Minibinder variants against a Jeotgalibacillus antiterminator protein

The target is the glycerol uptake operon antiterminator regulatory protein from Jeotgalibacillus.

Target sequence: MELEDQKILPAVHSMKDFDKMLKHSYEYGVFLDMHVGMIKSVFDYARSKDKKMFLHMDLIQGLSNDEYAAEYVCQSIKPYGIISTRRNVIKRARELNIKAIQRTFVIDSSAYRRSVEQIRQSDPDFIELLPGVVPKMITRMKEETGKQIIAGGLIDRPEEVEEALNAGASAITTSSKKLWEHFGK

Starting binder sequence: NEEELKEILKKLLGKLEKFYEKFKKEFTEKQKRLYEKLKDFAKSNGKKTFNYEDLSDEEKDFFQIILDW

Computed backbone of the complex, before any changes:
């Protein structure tokens, strides 16, 4: 996967923000905060701009966060990939040959253990690790799971992006337009 | 480790306070409870635990909205 060619994976909350993403050379991004009625037109538009977009499944208004929603999205919308905290959504996307990012929150050592157990069961293509401001946790998760890590959450400054990358993250998710511009091509 | 956790909690608390100040009048009752739970966790300096998987679906969504904001 060519995600490693991008330091930033833009997290896009609106079509206005997607147009801002288009001002840079980012090939991959994430759509968030969608409602069920707009998803198809949003992805058709993104494809017309040659963008490989992930859909964040957990926050779609009007669509349940389950494996049936994953099946609908994977078969009818055909995104480049999906992101979810839900193990069964990740498994279903994998079964349908859609790229899957397992989002996980690792705030303490107990959360870390549970995340590793979930990842072994869901077998995602990537792990999105939140918060993204603990380099040692990025390194540890990568080593223990053998998965590529995308770091996200609470990252505000370019130095924090570089720290996460140096710790072994393949990319950083952020909605920060300043970070999109700083690392943009 | 304890110092890294304190830094995470400091960043989280700052974001929670900014989010609360901007959106407090729009909170549902479940969102108010989650906000208070997260605030207490962030102020605990590691003396409390937080388990995302124990949250209700509405609380999980709200937590993700805050972190993505």
């Amino acid at each position: 996967m060519e995600l490693e060619d991008q330091k930033i994976l833009p997290a896009v909350h609106s079509m206005k923000d997607f147009d801002k993403m288009l001002k840079h050379s980012y090939e991959y991004g994430v759509f968030l905060d969608m409602h069920v009625g707009m998803i198809k037109s949003v992805f058709d538009y993104a494809r017309s701009k040659d963008k490989k977009m992930f859909l964040h499944m957990d926050l779609i208004q009007g669509l349940s966060n389950d494996e049936y929603a994953a099946e609908y999205v994977c078969q009818s919308i055909k995104p480049y990939g999906i992101i979810s905290t839900r193990r069964n959504v990740i498994k279903r996307a994998r079964e349908l040959n859609i790229k899957a990012i397992q989002r996980t929150f690792v705030i303490d050592s107990s959360a870390y253990r549970r995340s590793v157990e979930q990842i072994r069961q869901s077998d995602p293509d990537f792990i999105e690790l939140l918060p993204g401001v603990v380099p040692k946790m990025i390194t540890r998760m990568k080593e223990e799971t053998g998965k590529q890590i995308i770091a996200g959450g609470l990252i505000d400054r370019p130095e924090e992006v570089e720290e996460a990358l140096n710790a072994g993250a393949s990319a950083i998710t952020t909605s920060s337009k300043k970070l999109w511009e700083h690392f943009g091509k | 480790n304890e110092e890294e956790l304190k830094e995470i909690l400091k960043k989280l608390l700052g974001k929670l306070e900014k989010f609360y100040e901007k959106f407090k009048k729009e909170f549902t009752e479940k969102q108010k409870r989650l906000y208070e739970k997260l605030k207490d966790f962030a102020k605990s300096n590691g003396k409390k635990t937080f388990n995302y998987e124990d949250l209700s679906d509405e609380e999980k969504d709200f937590f993700q909205i805050i972190l993505d904001w």

All structures and binding effects described here are predicted by computation, and none has been measured.

Checked in silico, L12R with F41A looks like a large downgrade from the starting design. Before the edits, binder Leu12 in helix 1 grazes target Leu154, and binder Phe41 in helix 2 rests on target Ile107. The variant cannot be placed reliably on the target. A charge in place of leucine and the loss of an aromatic ring could each disturb hydrophobic packing. The starting design stays the running best.

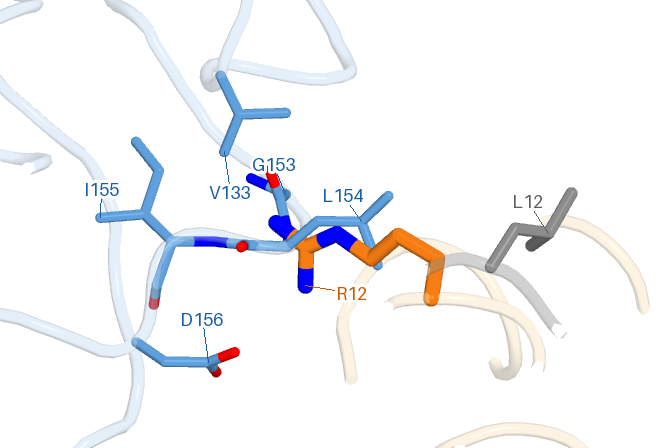
L12R overlaid on the earlier pose, with the old side chain gray, the new one orange and target residues, including Leu154 and Asp156, blue. In every panel, a dashed line is a polar contact in that particular model; some don't hold up in repeat predictions, and the text doesn't count them.

K11L with F50V seems to hurt predicted binding badly and is dropped. Binder Lys11, in helix 1, lies against target Val133 and Leu154, hydrogen bonds to the Leu154 backbone and forms salt bridges with Asp156 and Glu160. Binder Phe50, in a loop, touches target Ile107. No dependable pose emerges after the edits. Leucine cannot make lysine's polar contacts and valine has less reach than phenylalanine, so either edit could be responsible.

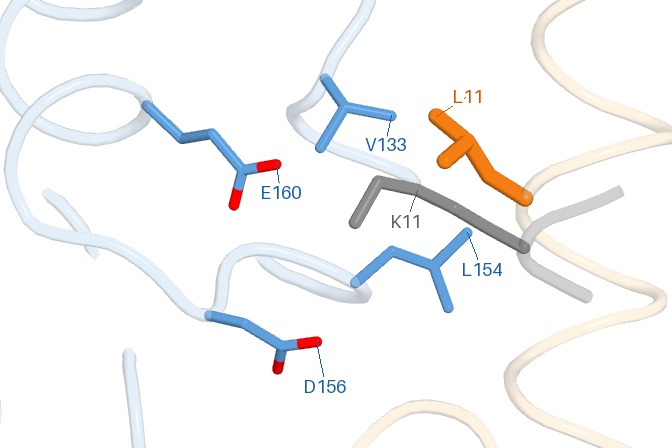
K11L beside target Val133, Leu154, Asp156 and Glu160.

The K11W and I65Y variant is predicted to bind less strongly than the running best. It replaces binder Lys11 along with Ile65, which sits in helix 3 against target Leu59, and its placement is uncertain. Tryptophan offers a broad nonpolar surface but no charge for the target's acidic pair, a plausible cost, although the bulkier tyrosine may also contribute. Neither edit is kept.

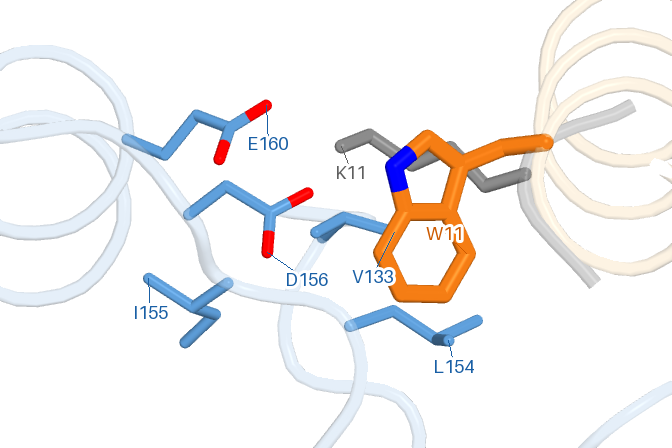
K11W overlaid on the earlier pose, near target Val133, Leu154, Asp156 and Glu160.

In silico, L12H with F63Y looks like a severe downgrade and is set aside. Binder Phe63, in helix 3, normally meets target Phe105, but the variant has no trustworthy pose to compare. Both edits put polar atoms on previously nonpolar side chains. The tyrosine hydroxyl may lack a partner there, or histidine may fit poorly in the space of binder Leu12.

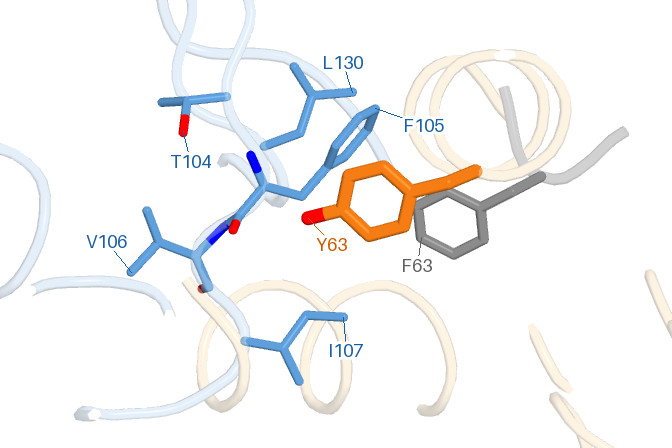
F63Y overlaid on the earlier pose, near target Phe105, Ile107 and Leu130.

E2D with D61V seems to help predicted binding, and the variant becomes the running best. Binder position 2, in helix 1, has no lasting target contact with either side chain. Binder position 61, in helix 3, touches target Leu59 before and after, and valine is a more natural neighbour for leucine than a charged aspartate. That is the likelier source of the gain, though the edits are not separated. Elsewhere, binder Asp68 gains contact with target Leu32, while binder Gln64 and Ile65 lose their packing against target Asp58 and Leu59, respectively.

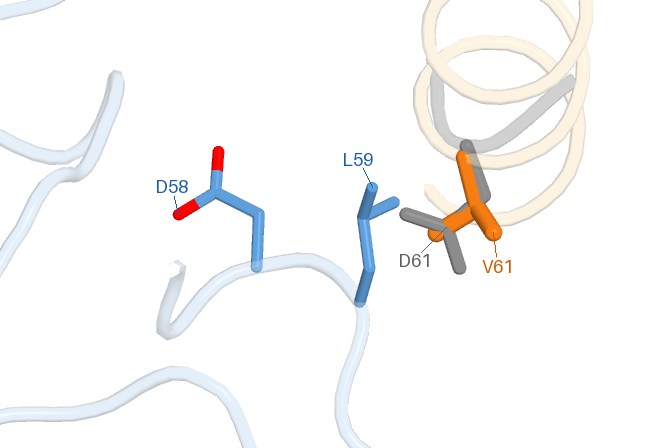
D61V next to target Asp58 and Leu59.

The L12W and L67N variant is expected to bind far less strongly than the running best and is discarded. Binder Leu67, in helix 3, leans on target Phe105 beforehand, and no convincing complex is found afterward. Asparagine is probably too polar for that aromatic surface, while tryptophan may crowd the site of binder Leu12.

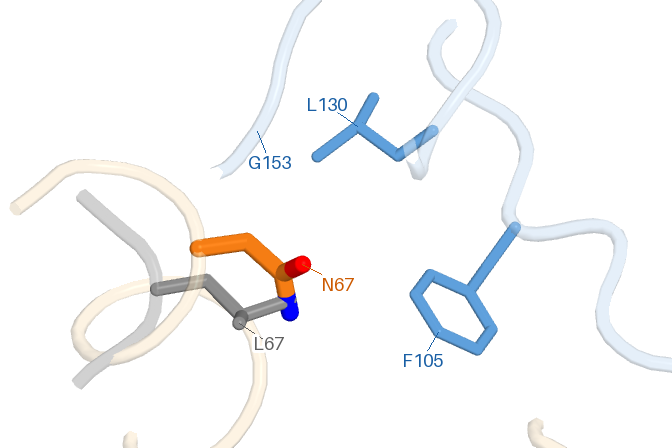
L67N with target Phe105, Leu130 and Gly153.

Checked computationally, L5F with K15R looks like an upgrade, and both helix 1 edits are carried forward. Binder Leu5 has no steady partner on the target, whereas Phe5 reaches target Val106, Ile107, Asp108, Ser109 and Met137. Binder Arg15 keeps the lysine's contact with target Leu154 and adds a salt bridge to Asp156. The broader ring and the new charge pair are both plausible contributors. Binder Asp68 meanwhile loses touch with target Leu32.

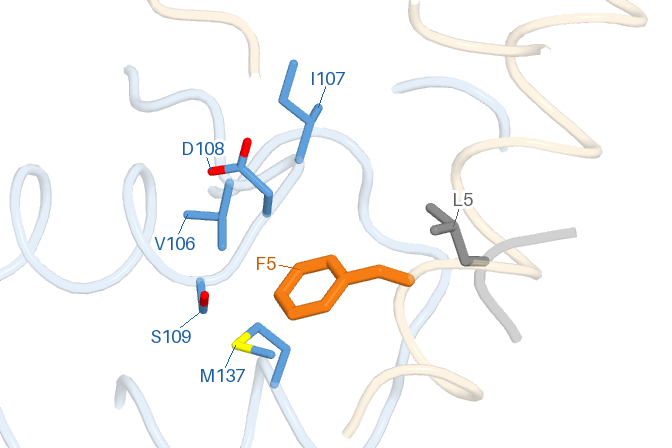
L5F with target Val106, Ile107, Asp108, Ser109 and Met137.

K11F with E53F seems to hurt modelled binding and is not kept. Binder Phe11 still touches target Val133 but gives up the lysine's contacts with Leu154, Asp156 and Glu160. In the binder's loop, Phe53 settles against target Gln118, which Glu53 only brushes. Binder Glu4 and Glu7 gain contact with target Met137 and Val134, respectively, and binder Leu67 loses target Leu130. The added packing apparently fails to repay the lost polar bonds, consistent with the K11L and K11W variants.

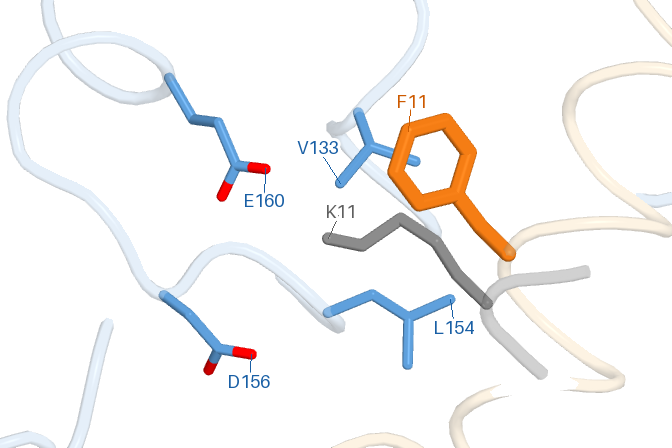
K11F among target Val133, Leu154, Asp156 and Glu160.

The E7Y and L67F variant is predicted to bind more strongly than the running best and takes its place. In helix 1, binder Glu7 makes no persistent contact, but Tyr7 lies on target Val133 and hydrogen bonds to Glu160. Binder Phe67 retains the leucine's contacts with target Phe105, Leu130 and Leu154 and extends to Pro131. A larger ring may fill this hydrophobic patch better, and tyrosine removes a negative charge near an acidic target residue. Either edit or both could account for the gain.

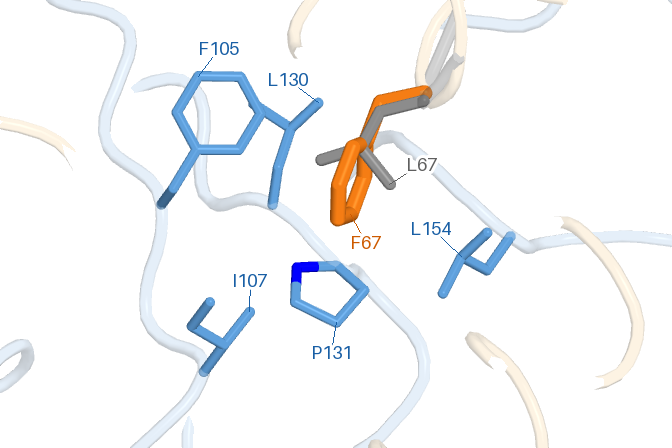
L67F with target Phe105, Leu130, Pro131 and Leu154.

In silico, E4Q with Y52F looks like a wash, so the running best stands. Binder position 4, in helix 1, touches target Val134 as either glutamate or glutamine. In the binder's loop, Phe52 keeps the tyrosine's packing against target Thr85 and Phe105 but loses its hydrogen bond to Thr85. This suggests that the hydroxyl adds little as long as the ring remains.

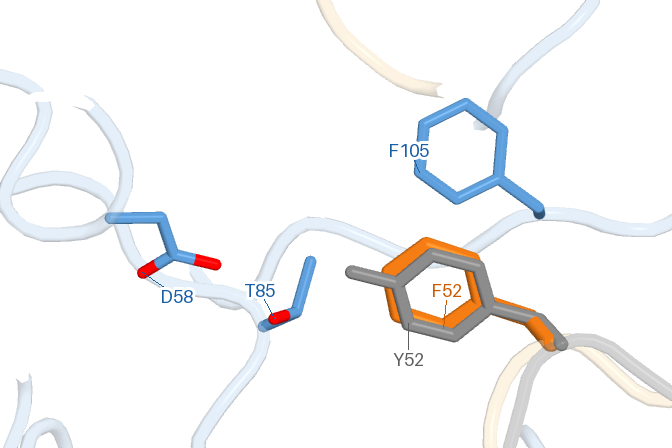
Y52F beside target Asp58, Thr85 and Phe105.

Y35F with K60Q seems not to matter for predicted binding and is not adopted. Binder position 35, in helix 2, has no stable target contact in either form. In helix 3, binder Gln60 makes a hydrogen bond to target Arg86 that Lys60 lacks. Target Arg114 gains a salt bridge from binder Glu53 and loses packing from binder Asn51. These changes may offset one another, or each may be worth little.

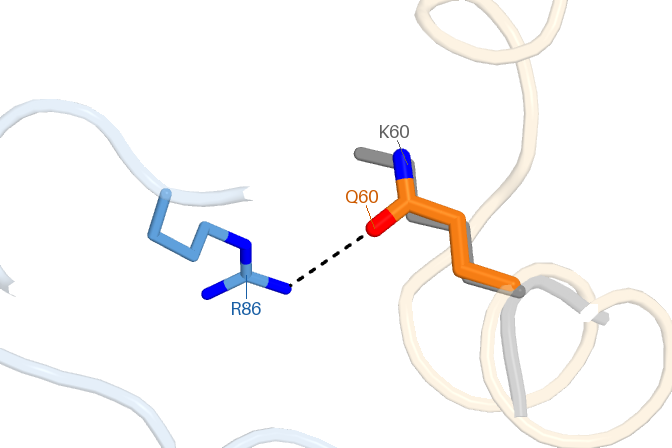
K60Q with target Arg86.

The Y7K and R33K variant is computed to bind about as strongly as the running best, which is retained. Binder Lys7 still lies on target Val133 and hydrogen bonds to its backbone, replacing the tyrosine's bond to target Glu160. Lysine's long carbon chain and polar tip can apparently do a similar job. Binder position 33, in helix 2, holds no regular contact before or after.

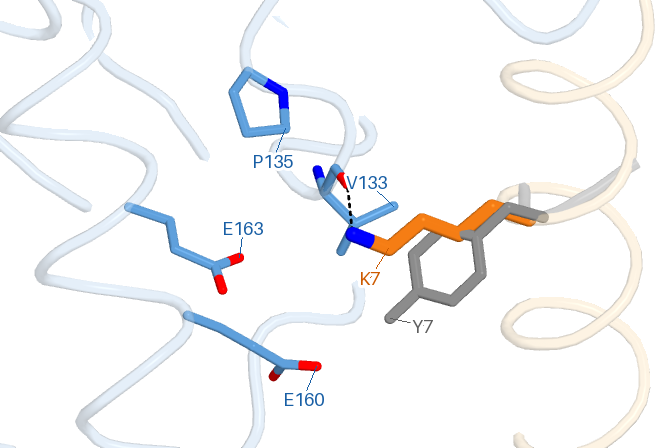
Y7K near target Val133, Pro135, Glu160 and Glu163.

On a computational check, F5E with I8A looks like an even trade and is not carried forward. Binder Glu5 only skims target Ser109, giving up the broad Phe5 contact. Binder Ile8, in helix 1, packs against target Ile107, Pro131 and Val134, whereas Ala8 makes only glancing contacts. Binder Glu4 shifts from target Val134 to Pro135 and the Lys136 backbone, and binder Tyr7 adds packing on target Glu160. Binder Phe50 and Asn51 lose packing on target Ile107 and Arg114, respectively. The contacts do not explain why so much lost packing is tolerated, and the result cautions against crediting Phe5 alone for the L5F and K15R gain.

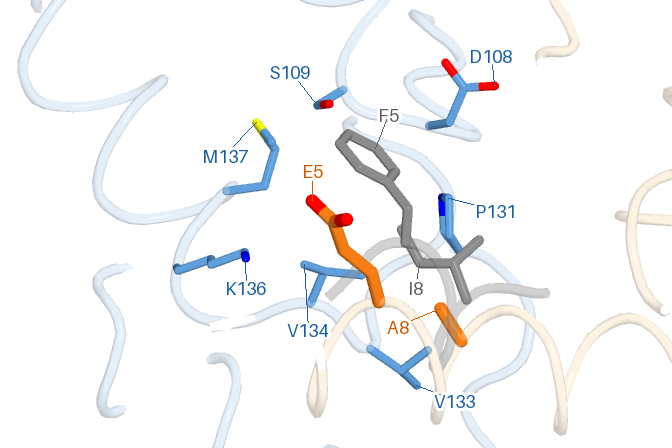
F5E and I8A with target residues including Ser109, Pro131, Val134 and Met137.

L12Y with V61I seems to hurt predicted binding greatly and is dropped. The variant has no reliable pose, so it is unclear whether binder Ile61 would keep the valine's contact with target Leu59. Valine to isoleucine is a small step, which puts suspicion on L12Y. Binder Leu12 hardly meets the target, yet variants with arginine, histidine, tryptophan or tyrosine there all fare far worse. It may support the binder's own fold, though each of those variants carries a second edit.

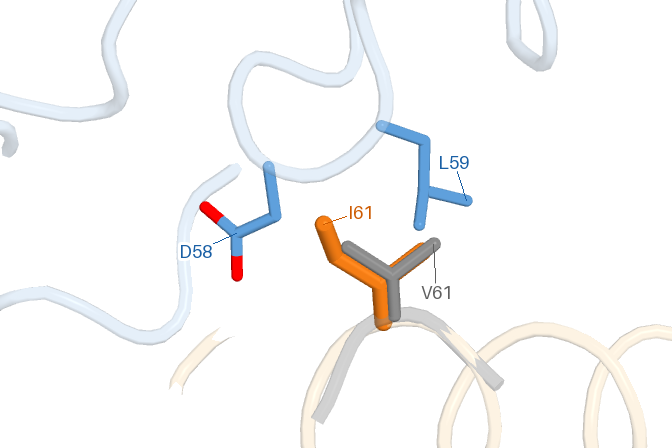
V61I next to target Asp58 and Leu59.

The Y7G and L9F variant is expected to bind less strongly than the running best and is left behind. Binder Gly7 loses the tyrosine's contacts with target Val133 and Glu160, while position 9, also in helix 1, just brushes target Ile107 with either side chain. Binder Asp68 also loses a backbone hydrogen bond to target Ser175. Glycine is the likelier cause, since it removes the side chain and tends to destabilize helices.

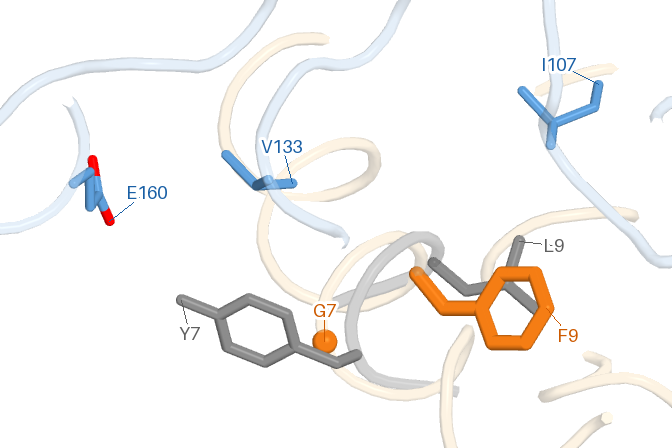
Y7G and L9F with target Ile107, Val133 and Glu160.

Checked in silico, Y7H with Q64H looks like a wash, leaving the running best unchanged. Binder His7, like lysine there, rests on target Val133 and bonds to its backbone instead of to Glu160. In helix 3, binder Gln64 hydrogen bonds to target His56, Asp58 and Arg103 and packs against Asp58, Leu59 and Phe105. Histidine keeps all but the Asp58 contacts, probably because it too can donate and accept hydrogen bonds. Binder Asn51 loses its packing on target Arg114.

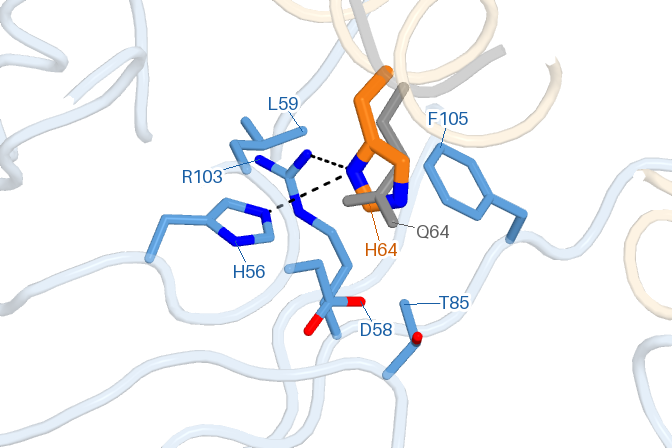
Q64H among target His56, Asp58, Leu59, Arg103 and Phe105.

The best design overall carries E2D, L5F, E7Y, K15R, D61V and L67F. It is predicted to bind far better than the starting design, and its interface is modelled with confidence.

Final binder sequence: NDEEFKYILKKLLGRLEKFYEKFKKEFTEKQKRLYEKLKDFAKSNGKKTFNYEDLSDEEKVFFQIIFDW

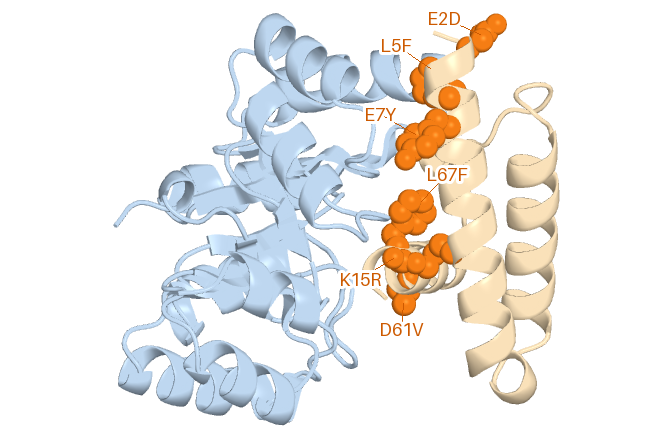
The whole final complex, with the target pale blue, the binder pale orange and side chains that differ from the start as orange spheres.

For this target, the predictions favor positive charge on binder helix 1 facing target Asp156 and Glu160. Binder Lys11 has the most support, with Arg15 alongside it. Binder position 7 suits a side chain that covers target Val133 and offers a hydrogen bond, as tyrosine, lysine and histidine do. Binder Phe5 and Ile8 add packing but appear replaceable.

On helix 3, the predictions favor nonpolar side chains around a polar centre: binder Val61 against target Leu59, binder Phe63 and Phe67 on the hydrophobic surface around target Phe105, and glutamine or histidine at binder position 64 bonding to target His56 and Arg103. Binder Asp68 pairs with that same arginine. Binder Phe41 and Phe50 cover target Ile107, and an aromatic ring at binder position 52 meets target Thr85 and Phe105.

Because the edits come in pairs, these preferences are inferences. With that limit, the predictions favor keeping binder Leu12 and avoiding hydrophobic replacements for Lys11, glycine at position 7, added polarity at positions 63 and 67, and smaller side chains at positions 41 and 50.